Student: The target is a CFEM domain-containing protein from Trichoderma: MKSFVSTLYITLLTTSVLTVTALDAQTCFEVCSKPAIEEQCPSAAVECTCKNEEFISLLYMCIQRTCQESLNEAEAIHTNMCE
The starting antibody Fv, numbered sequentially along each chain, is: VH: DVQLQESGPSLVKPSQTLSLTCSVTGDLGRLNYWSWIRKFPGNRLEYMGYVDDDGYTLYNPSLKSRISITRDTSKNQYYLDLNSVTTEDTATYYCANYNRFYWGQGTLVTVSA VL: DIVLTQSPATLSVTPGNSVSLSCRASQSVKRFLHWYQQKSHESPRLLIKFATKLESGIPSRFSGSGSGTDFTLSINSVETEDFGMYFCQQNKLMPSTFGGGTKLEIK

Backbone model:
């Protein structure tokens, strides 16, 4: 019991740290979209965030840097918003 | 007006470390990806990697054990270190801002005994 | 890595005629495909960014088209200063990659 709980705690802590940065695609998208909005789409209008290639490039580069394990999921969040 | 300028040695011996500096002038704002790109004899271009404004790096996997890209924000400079060079590393080296499409003039580095 | 294949390797043209250069990606790069001109002993000169956007200061005889995997650079009424090498670059997925180039030469 103690050994199982200790193993689970360590696994959960390491997984949670990696999961918060790697598995939470929505958080990654939001963290990366904020500075890209401020730089290229200050109104945050969907017309800009969906069509401005400078914004999209900055967003995707941040996602690739920050969210390597959830890259496709975080990019899909953007694509689905612009359907 | 934005300018990127490479500086460093033009001749490096095999097994040594190739070290280059990129000096940046002008105002590029935030969210920059400070890159190195090289052009081999025969016109093949290779993207080497970047360091960004937060100090995060991403390297071409073909170079990752040999390459280091670092930045000194107080000098508005960033650097390339390529370890253990061979004659196959002979190329023209460019510093570039990856996301804003600015390129330096390039510097030829020859690796020769 | 995303492979960019440019064709033809060499294109001979008489000034005044129009040409098209091809770049094909091994997988979709969406619109993150850029075109450069490079003359001997010079750095690459950006012509077209994001597949279709003409860079400021580039003559309007240059245009780009395509998305996904198939891209074209078109030059209407080629001028003598247009001869040189042309490269495509993708920056959709790291590492960024370049095509092998098309040499545009006088016929």
């Amino acid at each position: 019991m103690k050994s199982f709980v200790s193993t689970l705690y360590i696994t959960l802590l390491t997984t949670s740290v990696l999961t918060v940065t790697a598995l939470d695609a929505q958080t990654c998208f939001e963290v990366c979209s904020k500075p890209a909005i401020e730089e290229q789409c200050p109104s945050a209008a969907v017309e800009c965030t969906c069509k401005n290639e400078e914004f999209i490039s900055l967003l995707y580069m941040c996602i690739q840097r920050t969210c390597q394990e959830s890259l496709n999921e975080a990019e899909a969040i953007h694509t689905n918003m612009c359907e | 007006d934005v300018q990127l300028q490479e500086s460093g040695p033009s001749l490096v011996k095999p097994s040594q470390t190739l070290s280059l500096t990129c000096s940046v002038t002008g105002d590029l704002g935030r969210l920059n990806y400070w890159s190195w790109i090289r052009k081999f004899p025969g016109n093949r271009l290779e993207y080497m990697g970047y360091v960004d404004d937060d100090g995060y790096t991403l390297y071409n996997p073909s170079l990752k054990s040999r390459i280091s890209i670092t930045r000194d924000t107080s000098k508005n400079q960033y650097y390339l270190d390529l370890n253990s060079v061979t004659t196959e590393d002979t190329a023209t080296y460019y510093c570039a801002n990856y996301n804003r499409f600015y390129w330096g003039q390039g510097t030829l580095v020859t690796v020769s005994a | 890595d995303i492979v960019l294949t440019q064709s033809p390797a060499t294109l001979s043209v008489t000034p005044g005629n129009s040409v098209s250069l091809s770049c094909r990606a091994s997988q979709s790069v969406k619109r993150f495909l850029h075109w450069y001109q490079q003359k001997s002993h010079e750095s690459p000169r950006l012509l077209i960014k994001f597949a279709t956007k003409l860079e400021s200061g580039i003559p309007s005889r240059f245009s780009g088209s395509g998305s996904g995997t198939d891209f074209t650079l078109s030059i209407n009424s080629v001028e003598t200063e247009d001869f040189g090498m042309y490269f495509c670059q993708q920056n959709k997925l790291m590492p960024s990659t370049f095509g092998g180039g098309t040499k545009l030469e006088i016929k």

Tutor: All structures and outcomes here are computed predictions, not measurements.

Student: Take HC Tyr33 to Leu with LC Leu93 to Phe. Does predicted binding drop?

Tutor: Yes, sharply. In the parent, HC Tyr33 rests against target Met61, while LC Leu93 grazes target Gln64 and Leu71. The mutant has no reliable pose, so neither mutation can be singled out.

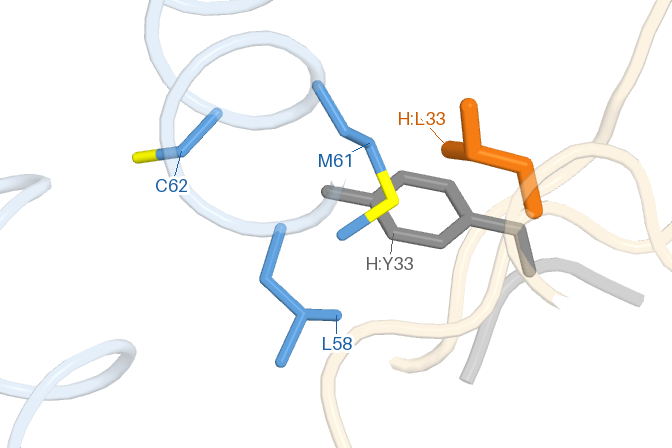
HC Tyr33 to Leu near target Leu58, Met61 and Cys62, with the old side chain gray, the new orange and the target blue. Only one of the repeated predictions is pictured each time, with dashes for its possible hydrogen bonds; the text counts only contacts that most of the models share.

Student: Is HC Arg30 to His likely to harm binding?

Tutor: No, it is likely neutral. Either side chain only brushes target Glu39, so there seems little to lose.

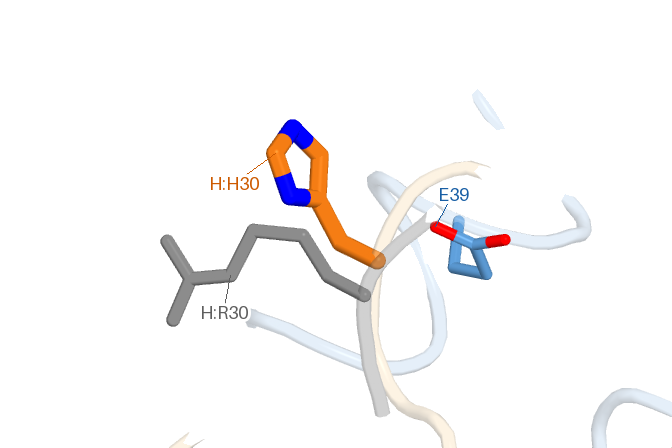
HC Arg30 to His beside target Glu39.

Student: Does LC Phe50 to Leu improve predicted binding?

Tutor: No, it makes it far worse. The ring lies against target Glu53, Glu54 and Ser57, and with leucine the complex cannot be placed confidently. A broad, flat side chain probably suits this stretch of helix.

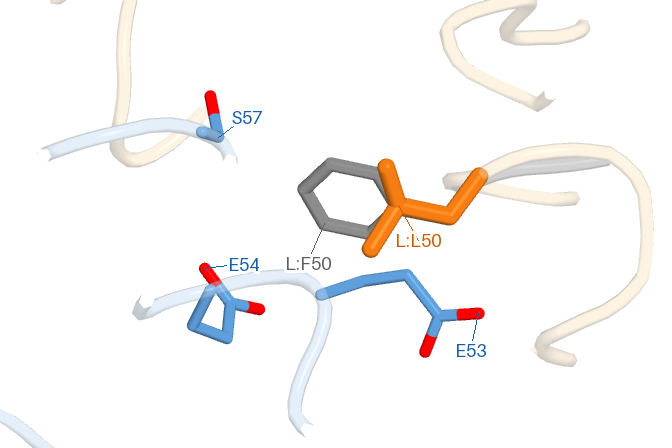
LC Phe50 to Leu, overlaid on the parent's pose, with target Glu53, Glu54 and Ser57.

Student: With HC Asp54 to Gln and LC Phe50 to Arg, does modelled binding fall?

Tutor: Yes, steeply, and no dependable pose emerges. The mutant gives up both that ring and the charge HC Asp54 pairs with target Arg65. Arginine might seem suited to the nearby glutamates, but does not rescue this combination.

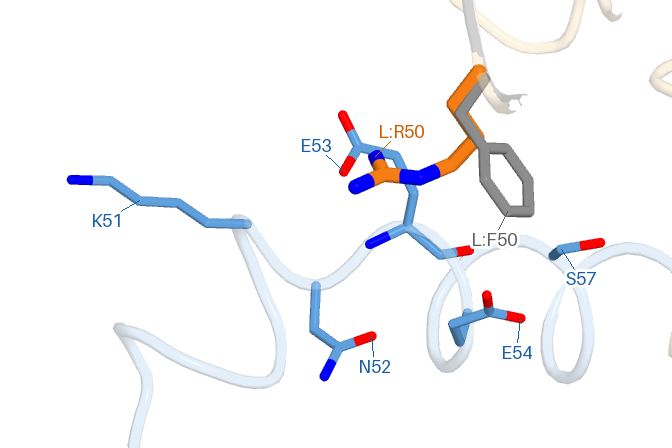
LC Phe50 to Arg, overlaid on the parent's pose, near target Glu53, Glu54 and Ser57.

Student: Would HC Asp54 to Arg with LC Leu93 to His hurt?

Tutor: Yes, it is likely harmful. The salt bridge to target Arg65 gives way to a hydrogen bond with target Thr66, and the like charges may repel. LC His93 finds no lasting contact, and LC Met94 loses its backbone hydrogen bond to target Gln64, so either mutation could contribute.

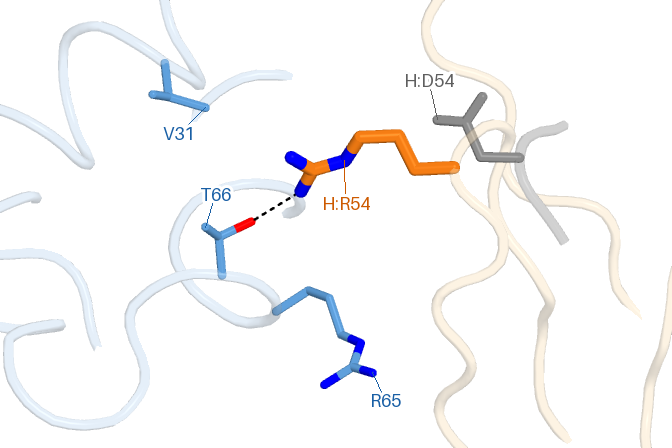
HC Asp54 to Arg near target Arg65 and Thr66.

Student: Do HC Tyr56 to Val and LC Phe32 to Leu improve the prediction?

Tutor: No, they are roughly neutral. HC Val56 still leans on target Arg65, without tyrosine's hydrogen bond to its backbone. LC Leu32 keeps target Ser57 but loses Ile56 and Tyr60. LC Lys30 and LC Lys92 now pack against that tyrosine, perhaps compensating.

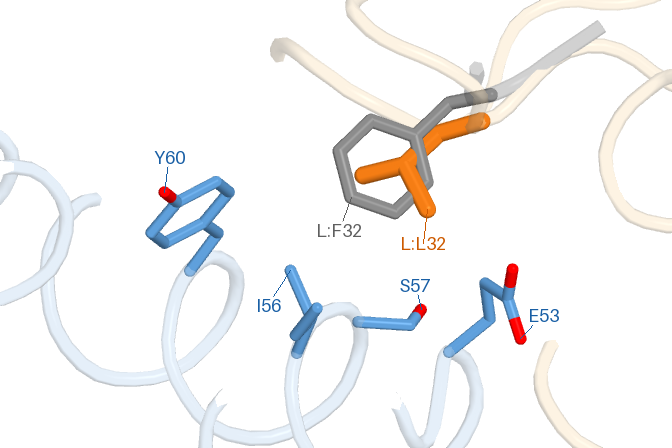
LC Phe32 to Leu near target Ile56, Ser57 and Tyr60.

Student: Judge LC Asn91 to Thr: does predicted binding drop?

Tutor: No, it climbs, and this mutant becomes the parent. Asparagine skims target Ser57, whereas threonine makes no consistent contact. LC Lys53 gains a salt bridge to target Glu54, so the benefit may be indirect.

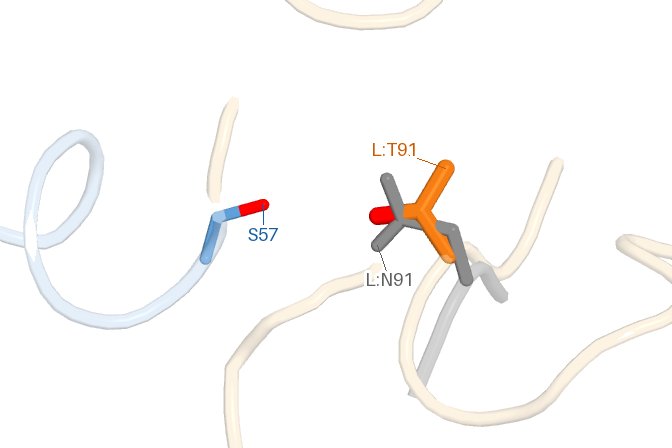
LC Asn91 to Thr beside target Ser57.

Student: Is HC Leu31 to His likely to be harmful?

Tutor: Yes, it is predicted to weaken binding. Leucine packs against target Glu39 and Leu58; histidine keeps Glu39 and reaches Pro35 but leaves Leu58. Losing that hydrophobic contact may outweigh a new salt bridge from HC Arg30 to target Glu38.

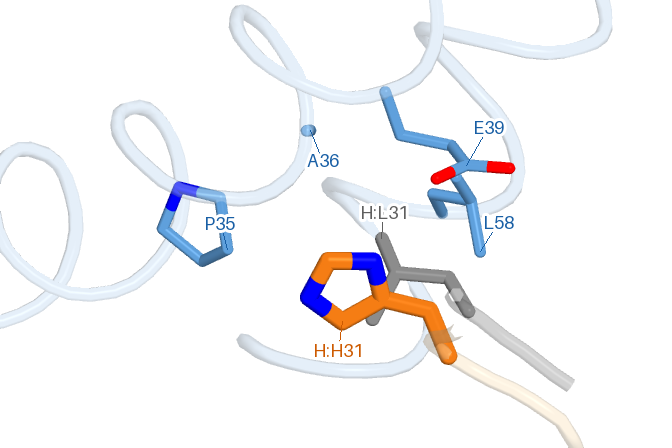
HC Leu31 to His among target Pro35, Glu39 and Leu58.

Student: Do HC Leu31 to Tyr, HC Tyr50 to Phe and LC Lys49 to Glu help?

Tutor: No, predicted binding worsens. HC Tyr31 reaches target Pro35 and hydrogen-bonds to Glu38, but also leaves Leu58. HC Phe50 loses faint contacts with target Met61 and Arg65. LC Glu49 replaces a salt bridge to target Glu54 with a like charge. Any of these could matter.

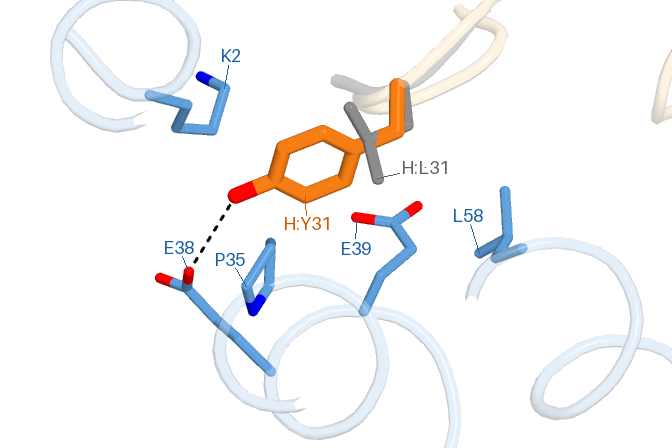
HC Leu31 to Tyr, with the parent overlaid on the new pose, near target Pro35, Glu38, Glu39 and Leu58.

Student: With HC Leu31 to Ile and HC Tyr98 to Pro, does modelled binding decline?

Tutor: No, it rises, and both mutations carry forward. HC Ile31 adds target Pro35 while keeping Glu39 and Leu58, suggesting its branched shape fits well. HC Pro98 gives up target Met61, which LC Met94 now touches. HC Arg30 and HC Asp54 also gain salt bridges to target Glu38 and Arg65, respectively. Neither mutation can be credited alone.

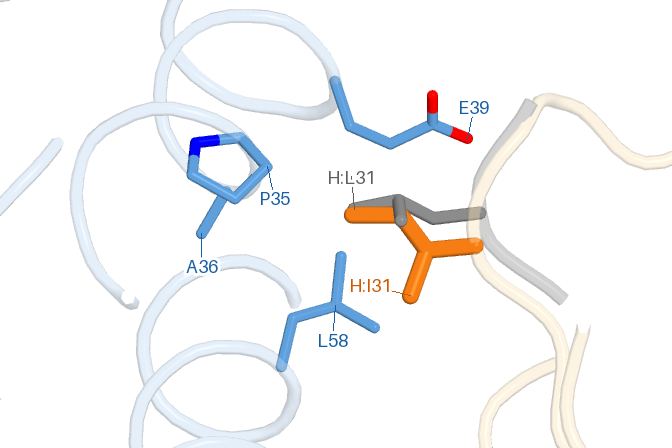
HC Leu31 to Ile among target Pro35, Glu39 and Leu58.

Student: Is HC Tyr33 to Phe likely to do damage?

Tutor: Yes, it is likely harmful. Both rings pack against target Met61, though HC Ile31 shifts from target Glu39 to Ala36. The hydroxyl seems to matter, but the contacts don't show why.

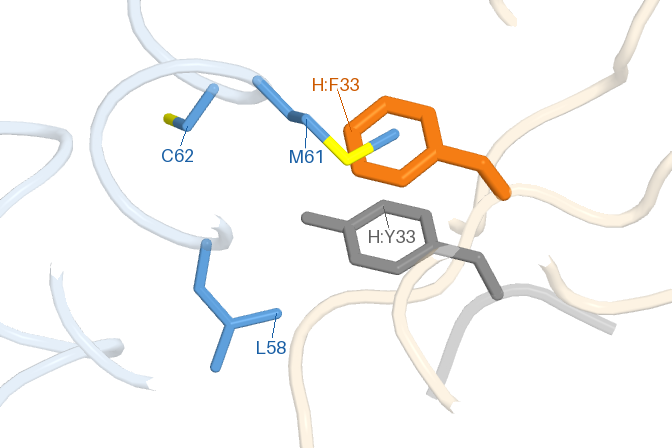
HC Tyr33 to Phe near target Leu58, Met61 and Cys62.

Student: Do HC Asp52 to Thr, HC Phe101 to Tyr and LC Phe50 to Ser improve binding?

Tutor: No, the prediction is worse. HC Thr52 cannot keep the salt bridge to target Arg65, and HC Tyr101 gains only glancing contact with target Glu53 and Glu54. LC Ser50 trades the ring's packing for a hydrogen bond to target Glu53, while LC Arg31 loses its salt bridge there. New polar contacts apparently fail to cover the losses.

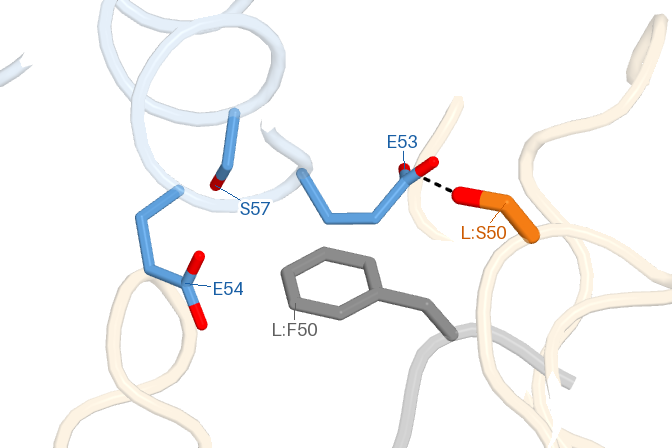
LC Phe50 to Ser near target Glu53, Glu54 and Ser57.

Student: Judge LC Lys30 to Asn with LC Phe50 to Leu: does predicted binding drop?

Tutor: Yes, greatly. LC Lys30 packs against target Tyr60 and pairs with Glu75; asparagine merely grazes Thr79. LC Leu50 touches target Glu53 and Ile56 but loses Glu54 and Ser57, while LC Arg31 and LC Lys49 lose their salt bridges. The ring may help position those charges.

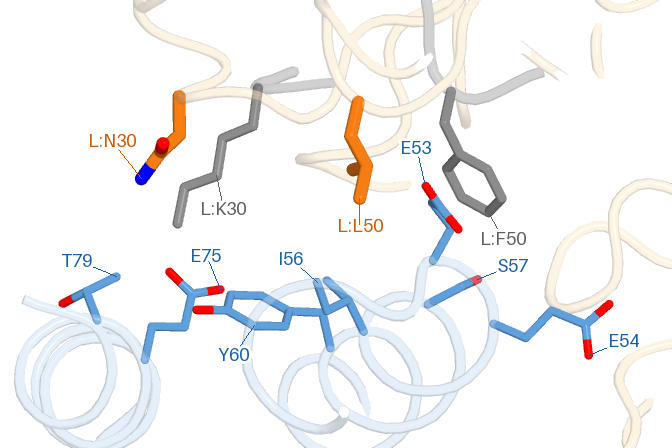
LC Lys30 to Asn and LC Phe50 to Leu, with target Glu53, Glu54, Ser57, Tyr60, Glu75 and Thr79.

Student: Would HC Gly29 to Pro, HC Leu58 to Phe and HC Pro98 to Tyr hurt?

Tutor: No, they are likely beneficial, and all enter the parent. HC Tyr98 regains target Met61. HC Pro29, like glycine, only brushes target Glu39, but may stiffen its loop. Neither residue at HC position 58 holds a target contact. Their separate contributions are unresolved.

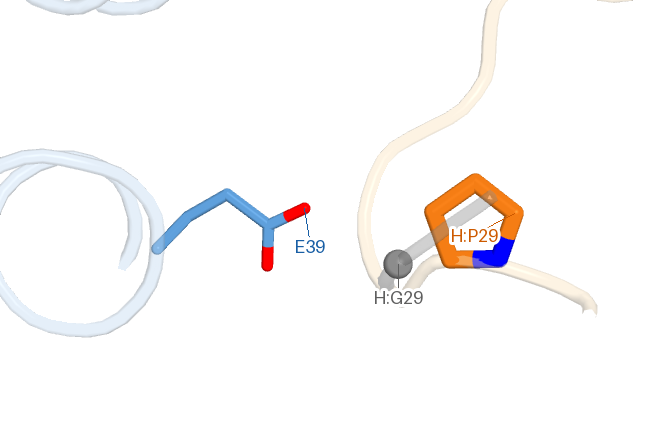
HC Gly29 to Pro beside target Glu39.

Student: Do HC Ile31 to Thr and LC Leu93 to Ile improve predicted binding?

Tutor: No, they weaken it. HC Thr31 keeps target Leu58 and hydrogen-bonds to Glu39, but loses Pro35. LC Ile93 still grazes target Gln64, though no longer Leu71. Hydrogen bonds may be a poor exchange for packing here, but the mutations are not separated.

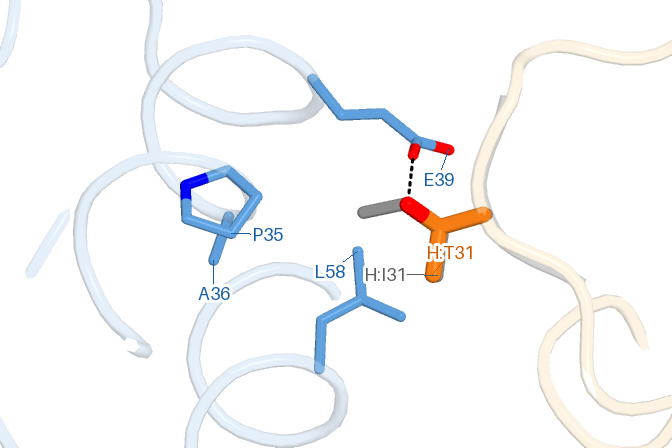
HC Ile31 to Thr among target Pro35, Glu39 and Leu58.

Student: Which design is best overall?

Tutor: The one carrying HC Gly29 to Pro, HC Leu31 to Ile, HC Leu58 to Phe and LC Asn91 to Thr. It has a confident pose and is predicted to bind far better than the start: VH: DVQLQESGPSLVKPSQTLSLTCSVTGDLPRINYWSWIRKFPGNRLEYMGYVDDDGYTFYNPSLKSRISITRDTSKNQYYLDLNSVTTEDTATYYCANYNRFYWGQGTLVTVSA VL: DIVLTQSPATLSVTPGNSVSLSCRASQSVKRFLHWYQQKSHESPRLLIKFATKLESGIPSRFSGSGSGTDFTLSINSVETEDFGMYFCQQTKLMPSTFGGGTKLEIK

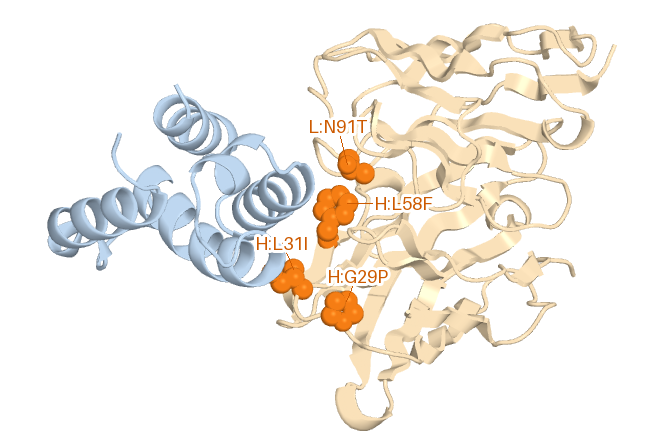
The final complex, with the target pale blue, the binder pale orange and changed side chains as orange spheres.

Student: What does this target want from a binder?

Tutor: The predictions favor a hydrophobic center with complementary charges around it. HC Ile31 spans target Pro35, Glu39 and Leu58. HC Tyr33, HC Tyr98 and LC Met94 gather around target Met61, and LC Phe50 covers target Glu53, Glu54 and Ser57.

Target Arg65 takes acidic partners, HC Asp52 and HC Asp54. The target's glutamates take basic ones: HC Arg100 for Glu39; LC Arg31, LC Lys49 and LC Lys53 for Glu53 and Glu54; and LC Lys30 and LC Lys92 for Glu75.

The clearest predicted liabilities are leucine at LC 50, phenylalanine at HC 33 and histidine at HC 31. Removing or reversing the paired charges also looks unfavorable, though that evidence comes from combined mutations.